Changing a nanobody against a bacterial RNA methyltransferase domain

A phenylalanine on a helix is the landmark of this site on the target, a bacterial protein annotated as containing a ribosomal RNA adenine methylase transferase N-terminal domain. The binder is a nanobody of 120 residues.

Target sequence: MNRYETWFCGTRLWRWMTRRQVLPWVLKGSELGEHVLELGAGPGAATEELAHLAARVTSLEYDHAFAAKLGARVNGSNATAIQGDAATLPFADGTFSSAIAILMLHHLRSHELQDRAFAETWRVLRPGGVFLAFDIRDGWLHRVGHIRSTFVPVAPAGVFARLTNAGFSKVTVDIQRGGFRIRALRAREA

Starting nanobody: EVQLVESGGGLVQPGGSLRLSCTTSTSLSSINVLGWYRQAPGKQRELVASINREDDTFYADSMKGRFTISRDNARNTVFLEMNNLTTEDTAVYYCNAIRRRRYAPPKDYWGQGTQVTVSS

Structure prediction before any mutation:
């Protein structure tokens, strides 16, 4: 995320939009359960709201400075910040009841790394756990903000097959509001 | 190896309907994702619809409400029902199968395509 996107994602406006618009849409029809993994927490716009919705939140952030800052901010709460890589999650199989990724998937450097993150997310979810994500569609504004090729768009048309191939079931991809949301399950064991 | 054979293409009037079929050489239970793509002259191939083994589906925006993907495991066949066709739907339609491989990336298999022409 470049400096302007980082600043915007930290604003009171963005935190308000996340709480009032993005999260309700992403969460519609799904239960987070007791232990939520937040992938790519960034400055933590969603972290506090997720902490109101679950007994525990583990927020993963690749950038050490963001992870440290978020960790200090949520200290003493039911949220914990962890520095780490979504393509190689530092968690055991079946740890989380749900996983959520808000505006983070397109920051993974390649489609291969994105597919690794899908597979790792499936692995760390409990049977019956849900993966939820929101991302924006490829557009002019994003291309300007990612001139140095740190932006790898996630096309809604292909993500259905990619999540299915990662092992997810009940895969839904909904396109609205210039963006899209993903809902996918790790199936319960028969 | 998965072989895919499309059928059901043809000429249809605007507002009309058409049903495409794609028969696979292997059991559909061995195929992770089945799909229909299309390519109009001078354009890139685009996804129309996908279906997985659990009958979850995805449709491109312009196809929602008009097209339906389905499958029949007993006959190893995937279908695309197309309604309210317009001249913009004129294209070669391709069946696609994606098989997950344990020690390699997923592999795509493609049919030869069937022509759909929407014209007065």
């Amino acid at each position: 995320m470049n400096r302007y996107e980082t600043w915007f994602c930290g604003t009171r406006l963005w935190r308000w939009m996340t709480r009032r618009q993005v999260l309700p849409w992403v969460l519609k029809g799904s239960e987070l359960g007791e232990h939520v993994l937040e992938l790519g927490a960034g400055p933590g716009a969603a972290t506090e709201e997720l902490a109101h919705l679950a007994a525990r939140v583990t927020s993963l952030e690749y950038d050490h400075a963001f992870a440290a800052k978020l960790g200090a901010r949520v200290n003493g709460s039911n949220a914990t910040a962890i520095q780490g890589d979504a393509a190689t999650l530092p968690f055991a199989d079946g740890t989380f009841s749900s996983a959520i990724a808000i505006l983070m998937l397109h920051h993974l450097r390649s489609h291969e790394l994105q597919d690794r993150a899908f597979a790792e997310t499936w692995r760390v979810l409990r049977p019956g756990g849900v993966f939820l994500a929101f991302d924006i569609r490829d557009g002019w504004l994003h291309r300007v903000g990612h001139i140095r090729s740190t932006f790898v768009p996630v096309a809604p048309a292909g993500v259905f097959a990619r999540l299915t191939n990662a092992g997810f079931s009940k895969v839904t991809v909904d396109i609205q509001r210039g963006g899209f949301r993903i809902r996918a399950l790790r199936a319960r064991e028969a | 190896e998965v072989q895919l054979v499309e059928s059901g293409g043809g000429l249809v009037q605007p507002g009309g309907s058409l049903r495409l079929s794609c028969t696979t050489s292997t059991s559909l239970s061995s195929i992770n994702v089945l799909g229909w793509y299309r390519q109009a002259p001078g354009k890139q191939r685009e996804l129309v619809a996908s279906i997985n083994r659990e009958d979850d589906t995805f449709y491109a925006d312009s196809m929602k409400g008009r097209f339906t993907i389905s499958r029949d495991n007993a006959r190893n066949t995937v279908f695309l029902e197309m309604n309210n066709l317009t001249t913009e739907d004129t294209a070669v339609y391709y069946c696609n199968a994606i098989r997950r491989r344990r020690y390699a990336p997923p592999k795509d298999y493609w049919g030869q395509g069937t022509q759909v022409t929407v014209s007065s």

Numbering runs sequentially along each chain, without an antibody scheme. Nothing here is measured: the structures are models, and every effect on binding is a computational judgement of the modelled interface.

That phenylalanine is the target's F160, which shares a helical stretch with P156, A157, A161, T164 and N165. A loop through S169, K170 and V171 leads into a strand carrying T172, V173 and I175, and R137 lies on a separate loop. The nanobody meets this surface mainly through CDR2, with help from CDR1, CDR3 and the framework. Changed positions always belong to the nanobody. A script chooses the changes, and each mutant is built on and compared with the incumbent, the best design so far.

1. The change is R to H at position 100, in CDR3, where the arginine only grazes the target's N165 and G167. The predicted effect is negative, and the starting design stays. Histidine keeps a faint contact with N165 alone. Its shorter reach or weaker charge may matter, but such marginal contacts explain little.

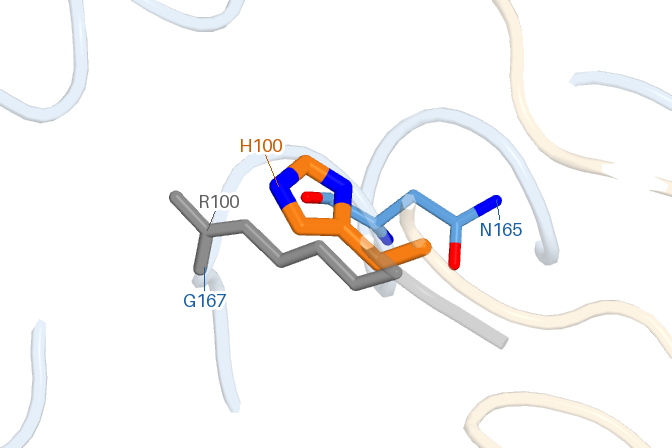
R to H at position 100 beside the target's N165 and G167, with the old side chain gray, the new one orange and target residues blue. In every panel, a dashed line is a polar contact in that particular model; the text counts only contacts that most of the models share.

2. In CDR2, the mutant has D to R at position 56. The aspartate lies against the target's F160 and K170 and hydrogen bonds to the backbone of K170 and V171. Here the predicted effect is strongly negative, and the change is dropped. The model cannot place this nanobody reliably, so there are no new contacts to read. A long, positive side chain beside the target's K170 is a plausible source of trouble.

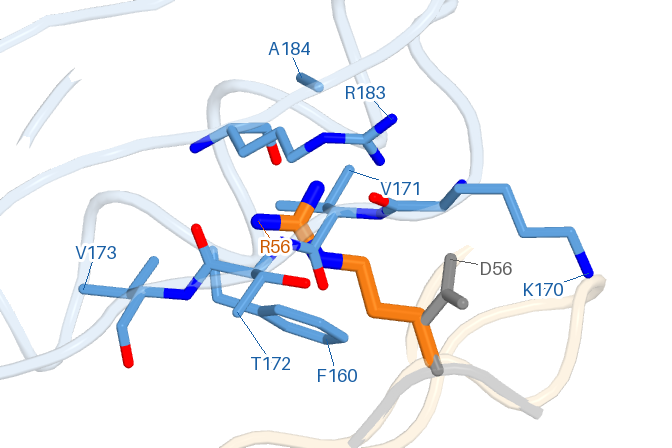
D to R at position 56, laid onto the earlier design's pose, with the target's F160, K170, V171, T172 and V173.

3. Next comes D to Y at position 56, replacing the same aspartate with its backbone hydrogen bonds and its contacts with the target's F160 and K170. The predicted effect is positive, and this mutant becomes the incumbent. Tyrosine still rests on F160 and K170 and now reaches T172. The backbone bonds go, as does a hydrogen bond from the nanobody's N52 to the target's T164. A broad ring covering the phenylalanine and the aliphatic part of the lysine presumably more than repays those losses.

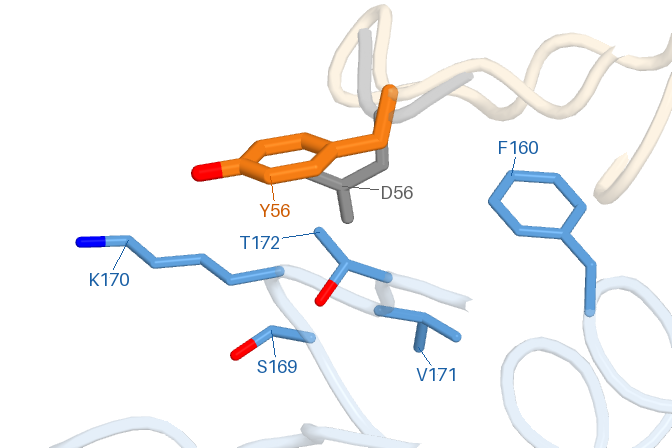
D to Y at position 56, among the target's F160, S169, K170, V171 and T172.

4. This mutant carries I to F at position 51, a CDR2 residue that merely brushes the target's F160. Its predicted effect is strongly negative, so isoleucine stays. No dependable pose emerges. This position usually points into a nanobody's core, and a bulkier ring there might displace the neighbouring residues that face the target.

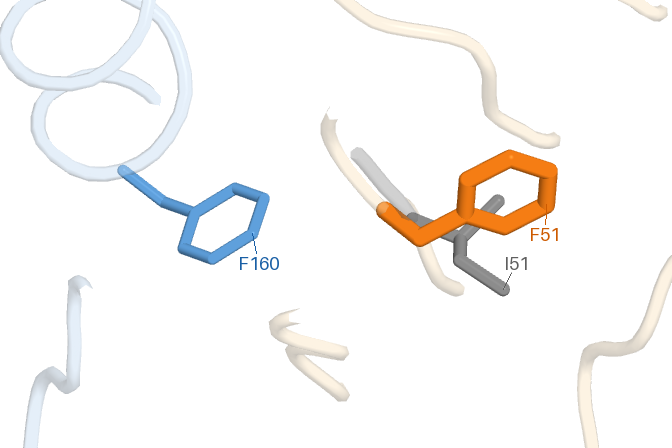
I to F at position 51, laid onto the earlier design's pose near the target's F160.

5. Two changes come together, F to W at position 58 in CDR2 and P to N at position 106 in CDR3. The phenylalanine sits against the target's P156, A157, F160, V173 and I175, while the proline touches N165. For the pair, the predicted effect is strongly negative, and neither is kept. The model is unsure how this mutant would dock. Tryptophan may be too large for the hydrophobic patch between helix and strand, though the asparagine could also contribute.

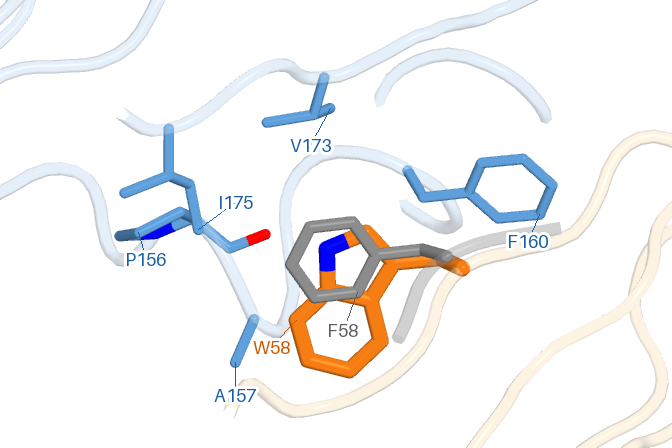
F to W at position 58, with the target's P156, A157, F160, V173 and I175.

6. The changes are E to D at position 54 in CDR2 and R to K at position 100. The glutamate touches the target's S169 and hydrogen bonds to the backbone of K170, and in the incumbent's model the arginine bonds to the backbone of N165. Together they have a positive predicted effect, and both pass into the new incumbent. Each new residue keeps its predecessor's backbone bond. The S169 contact goes, while the nanobody's N52 regains its bond to the target's T164. Shorter side chains of the same charge may let the loops settle better, but neither change can be credited separately.

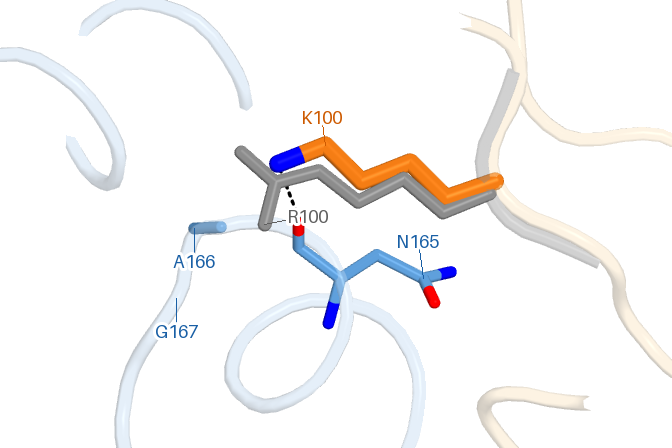
R to K at position 100, next to the target's N165, A166 and G167.

7. Here we have Y to F at position 56 and F to V at position 58. The tyrosine covers the target's F160, K170 and T172, and the phenylalanine occupies the patch running from P156 to I175. The predicted effect is strongly negative, leaving the incumbent in place. The mutant has no trustworthy placement. Valine probably leaves much of that patch uncovered, although the missing tyrosine hydroxyl cannot be ruled out as a cause.

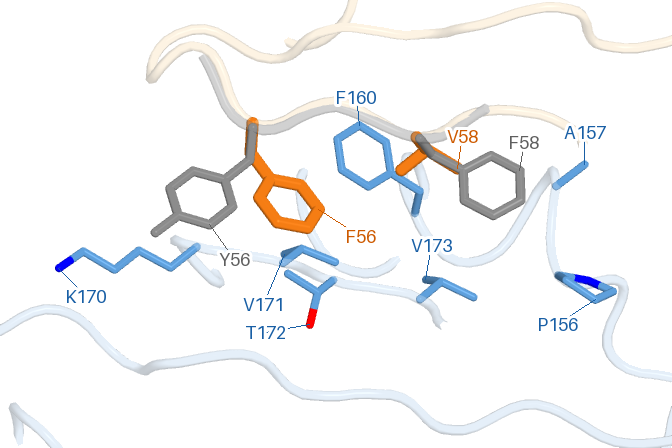
Y to F at position 56 and F to V at position 58, laid onto the earlier design's pose, with the target's P156, A157, F160, K170, T172 and V173.

8. This mutant combines N to S at position 32 in CDR1 with I to L at position 98 in CDR3. The asparagine hydrogen bonds to the target's N165 and to the backbone of T164, while the isoleucine lightly touches A161 and N165. Conservative as the changes look, their predicted effect is strongly negative, and both are discarded. Serine only skims T164 and N165, and leucine retains a slight contact with A161. Serine seems too short to make the asparagine's bonds to the end of the helix, though leucine's share of the loss is unknown.

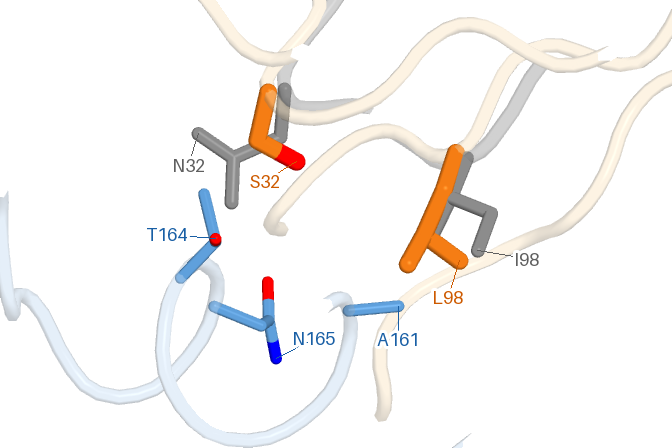
N to S at position 32 and I to L at position 98, facing the target's A161, T164 and N165.

9. The single change is N to H at position 52, in CDR2. The asparagine nestles against the target's F160 and T164 and hydrogen bonds to the latter. A strongly negative effect is predicted, so asparagine remains. The model finds no convincing arrangement for the complex. Since mutant 3 gains ground without that hydrogen bond, the likelier problem is fitting a larger, rigid ring against the helix.

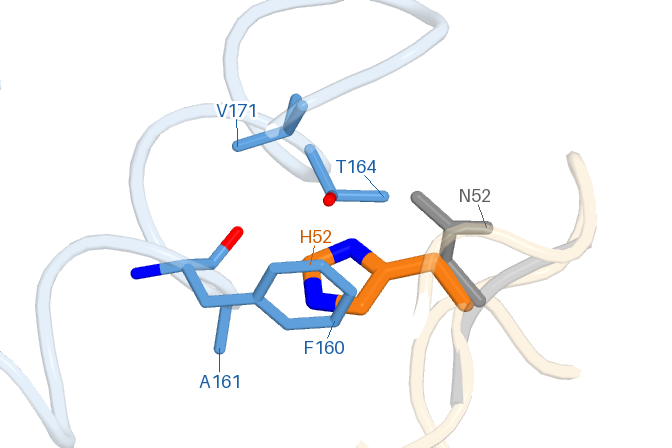
N to H at position 52, laid onto the earlier design's pose, with the target's F160, A161, T164 and V171.

10. Both changes fall in CDR2, S to N at position 50 and D to N at position 54. The serine contacts the target's F160, and the aspartate bonds to the backbone of K170. The predicted effect comes out strongly negative, and the incumbent holds. With the pose uncertain, two explanations stay open: a polar amide may sit poorly against F160, or removing the negative charge near K170 may be costly.

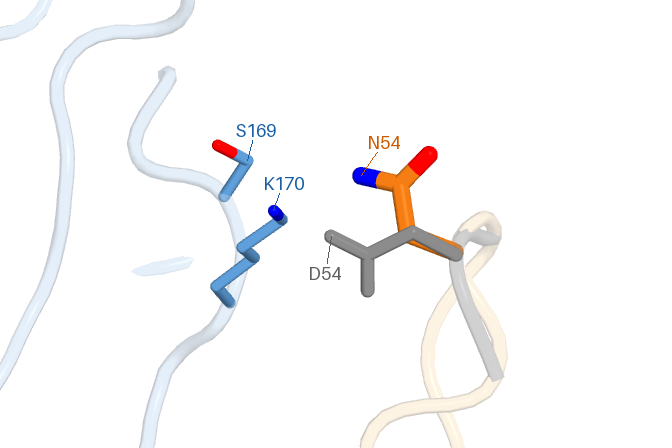
D to N at position 54, laid onto the earlier design's pose beside the target's S169 and K170.

11. The mutant has D to F at position 54 and Y to D at position 56. This replaces the aspartate bonded to the target's K170 backbone and the tyrosine lying over F160, K170 and T172. The predicted effect is negative, and neither change survives. Phenylalanine touches S169, while the restored aspartate recovers its original contacts and backbone bonds. Elsewhere, the nanobody's F58 loses the target's P156, and the framework residue D61 loses its salt bridge to the target's R137. Mutant 3 already favors tyrosine over aspartate at 56, so the reversal probably explains part of the loss.

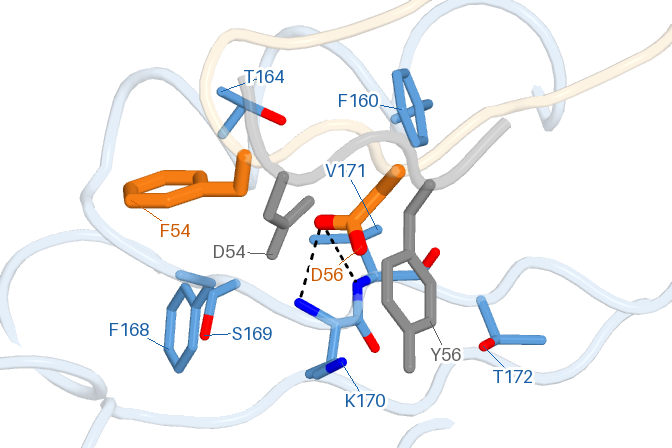
Y to D at position 56 and D to F at position 54, with the target's F160, S169, K170, V171 and T172.

12. Now Y to D at position 56 is paired with F to L at position 58, replacing both rings that lie against the target's F160. This time the predicted effect is strongly negative, and the rings stay. Aspartate again bonds to the backbone of the target's K170 and V171, but leucine reaches only F160 and V173, giving up P156, A157 and I175. The nanobody's D54 loses its backbone bond and D61 its salt bridge. Leucine apparently cannot span the patch as phenylalanine does, which would add to the cost of losing tyrosine.

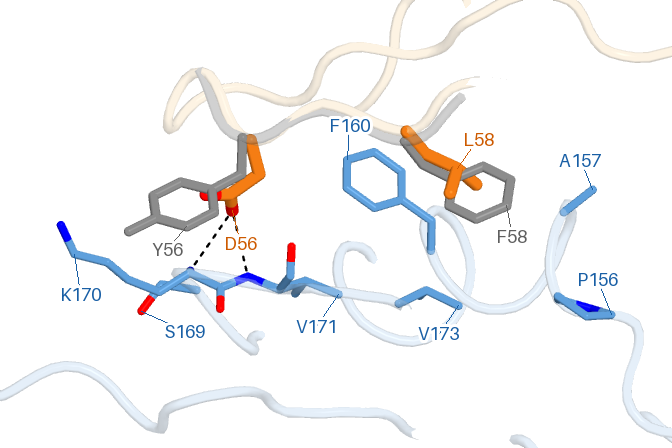
F to L at position 58 and Y to D at position 56, with the target's P156, A157, F160, K170, V171 and V173.

13. The changes are D to Y at position 54 and T to Y at position 57, both in CDR2. The aspartate holds the backbone of the target's K170, whereas the threonine makes only glancing contact with F160. Their predicted effect is strongly negative, and both are set aside. No reliable complex is modelled. Losing the acidic hydrogen bond partner at 54 may hurt, or the added rings may distort this short loop.

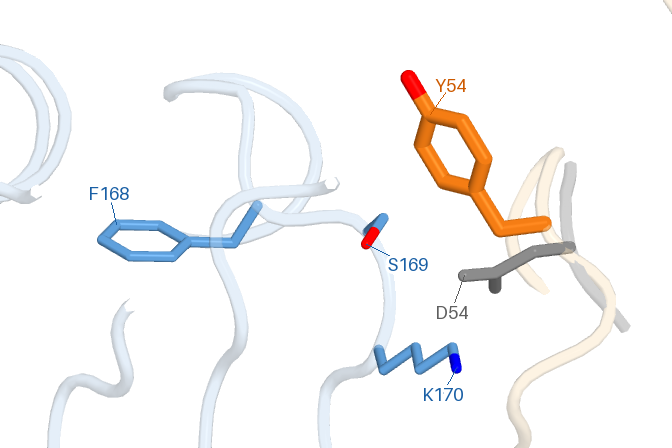
D to Y at position 54, near the target's F168, S169 and K170.

14. This mutant carries Y to N at position 56 and T to E at position 57. The tyrosine lies over the target's F160, K170 and T172, with the threonine at the fringe of F160. The effect is predicted to be strongly negative, so the incumbent continues. Asparagine behaves like the original aspartate, touching F160 and K170 and bonding to the backbone of K170 and V171. Glutamate stays marginal, and the nanobody's D54 picks up the target's S169. Backbone bonds again seem a poor exchange for the tyrosine ring, though the glutamate may add its own penalty.

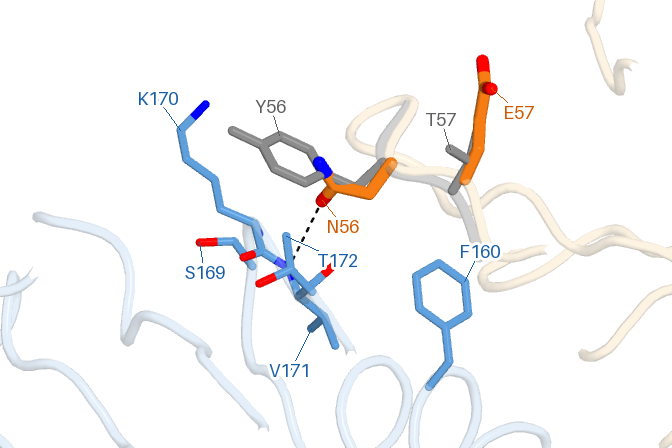
Y to N at position 56 and T to E at position 57, with the target's F160, S169, K170, V171 and T172.

15. Here V to P at position 33 in CDR1 accompanies T to Y at position 57. The valine rests on the target's A161 and T164, and the threonine grazes F160. The predicted effect is negative, and neither change is retained. Proline keeps the valine's contacts, and the new tyrosine hardly engages F160. The nanobody's N32 gains contact with T164 but loses its bond to N165, and Y56 comes away from F160. Either change could be shifting the loops enough to disturb these neighbours.

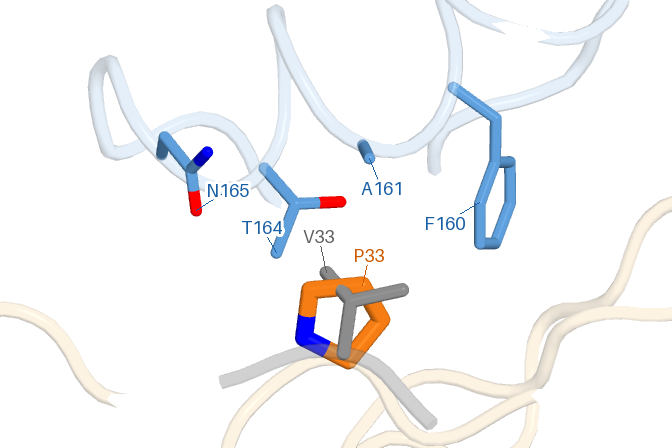
V to P at position 33, facing the target's F160, A161, T164 and N165.

16. The mutant pairs S to M at position 50 with P to A at position 106. The serine touches the target's F160, and the proline lies against N165. The predicted effect is positive, and the incumbent takes both changes. Methionine contacts A157 as well as F160, while alanine only brushes N165. The nanobody's framework residue L47 loses A157, N32 loses its bond to N165, and K100 loses its bond to the N165 backbone. Better nonpolar coverage of the helix by methionine could outweigh these losses, but its effect is not separated from the alanine's.

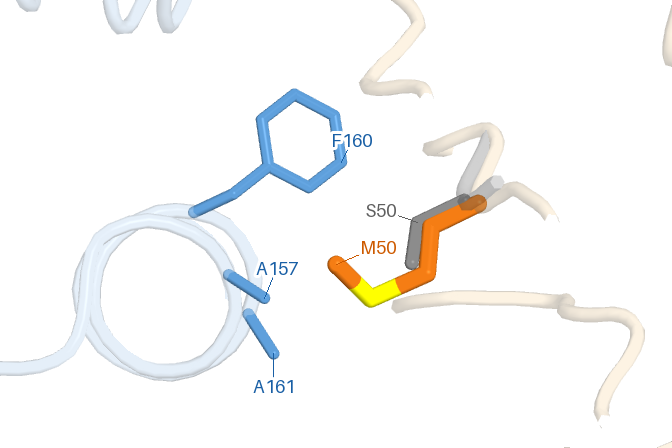
S to M at position 50, with the target's A157, F160 and A161.

Mutant 16 is the best design overall. It carries M50, D54, Y56, K100 and A106, its interface is modelled with confidence, and its predicted effect relative to the start is strongly positive.

Final nanobody: EVQLVESGGGLVQPGGSLRLSCTTSTSLSSINVLGWYRQAPGKQRELVAMINRDDYTFYADSMKGRFTISRDNARNTVFLEMNNLTTEDTAVYYCNAIRKRRYAPAKDYWGQGTQVTVSS

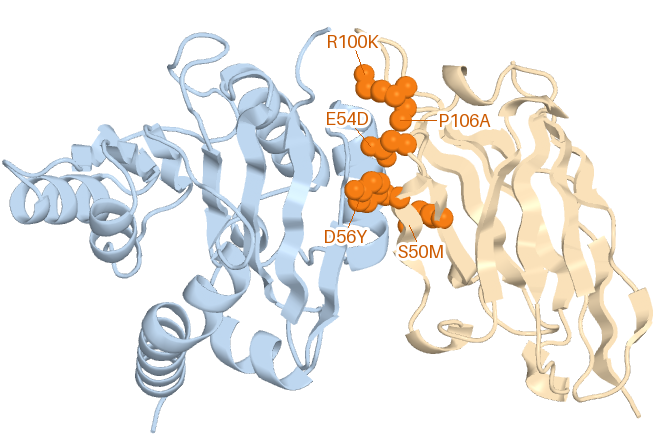
The whole final complex, with the target pale blue, the nanobody pale orange and side chains that differ from the start as orange spheres.

The predictions favor a binder that surrounds the target's F160 with well-fitted, largely nonpolar CDR2 side chains. On the nanobody, that means phenylalanine at 58 to span the patch from P156 and A157 to V173 and I175, tyrosine at 56 to cover F160, K170 and T172, and a compact asparagine at 52 against F160 and T164. Methionine at 50 appears to suit A157 and F160, and valine at 33 covers A161 and T164. Of the retained changes, only the tyrosine is tested alone.

Around this centre, the favored design has polar support: a short acid at 54 for the target's K170 backbone, aspartate at 61 for R137 and lysine at 100 beside N165. It also keeps asparagine at 32, although individual hydrogen bonds to N165 appear expendable.

The predictions argue against arginine at 56, trading that position's tyrosine for a small polar residue, larger rings at 51 or 52, and histidine at 100. Every mutant that resizes F58, removes the acid at 54 or replaces T57 also fares worse, though each carries a second change, so those warnings are less certain.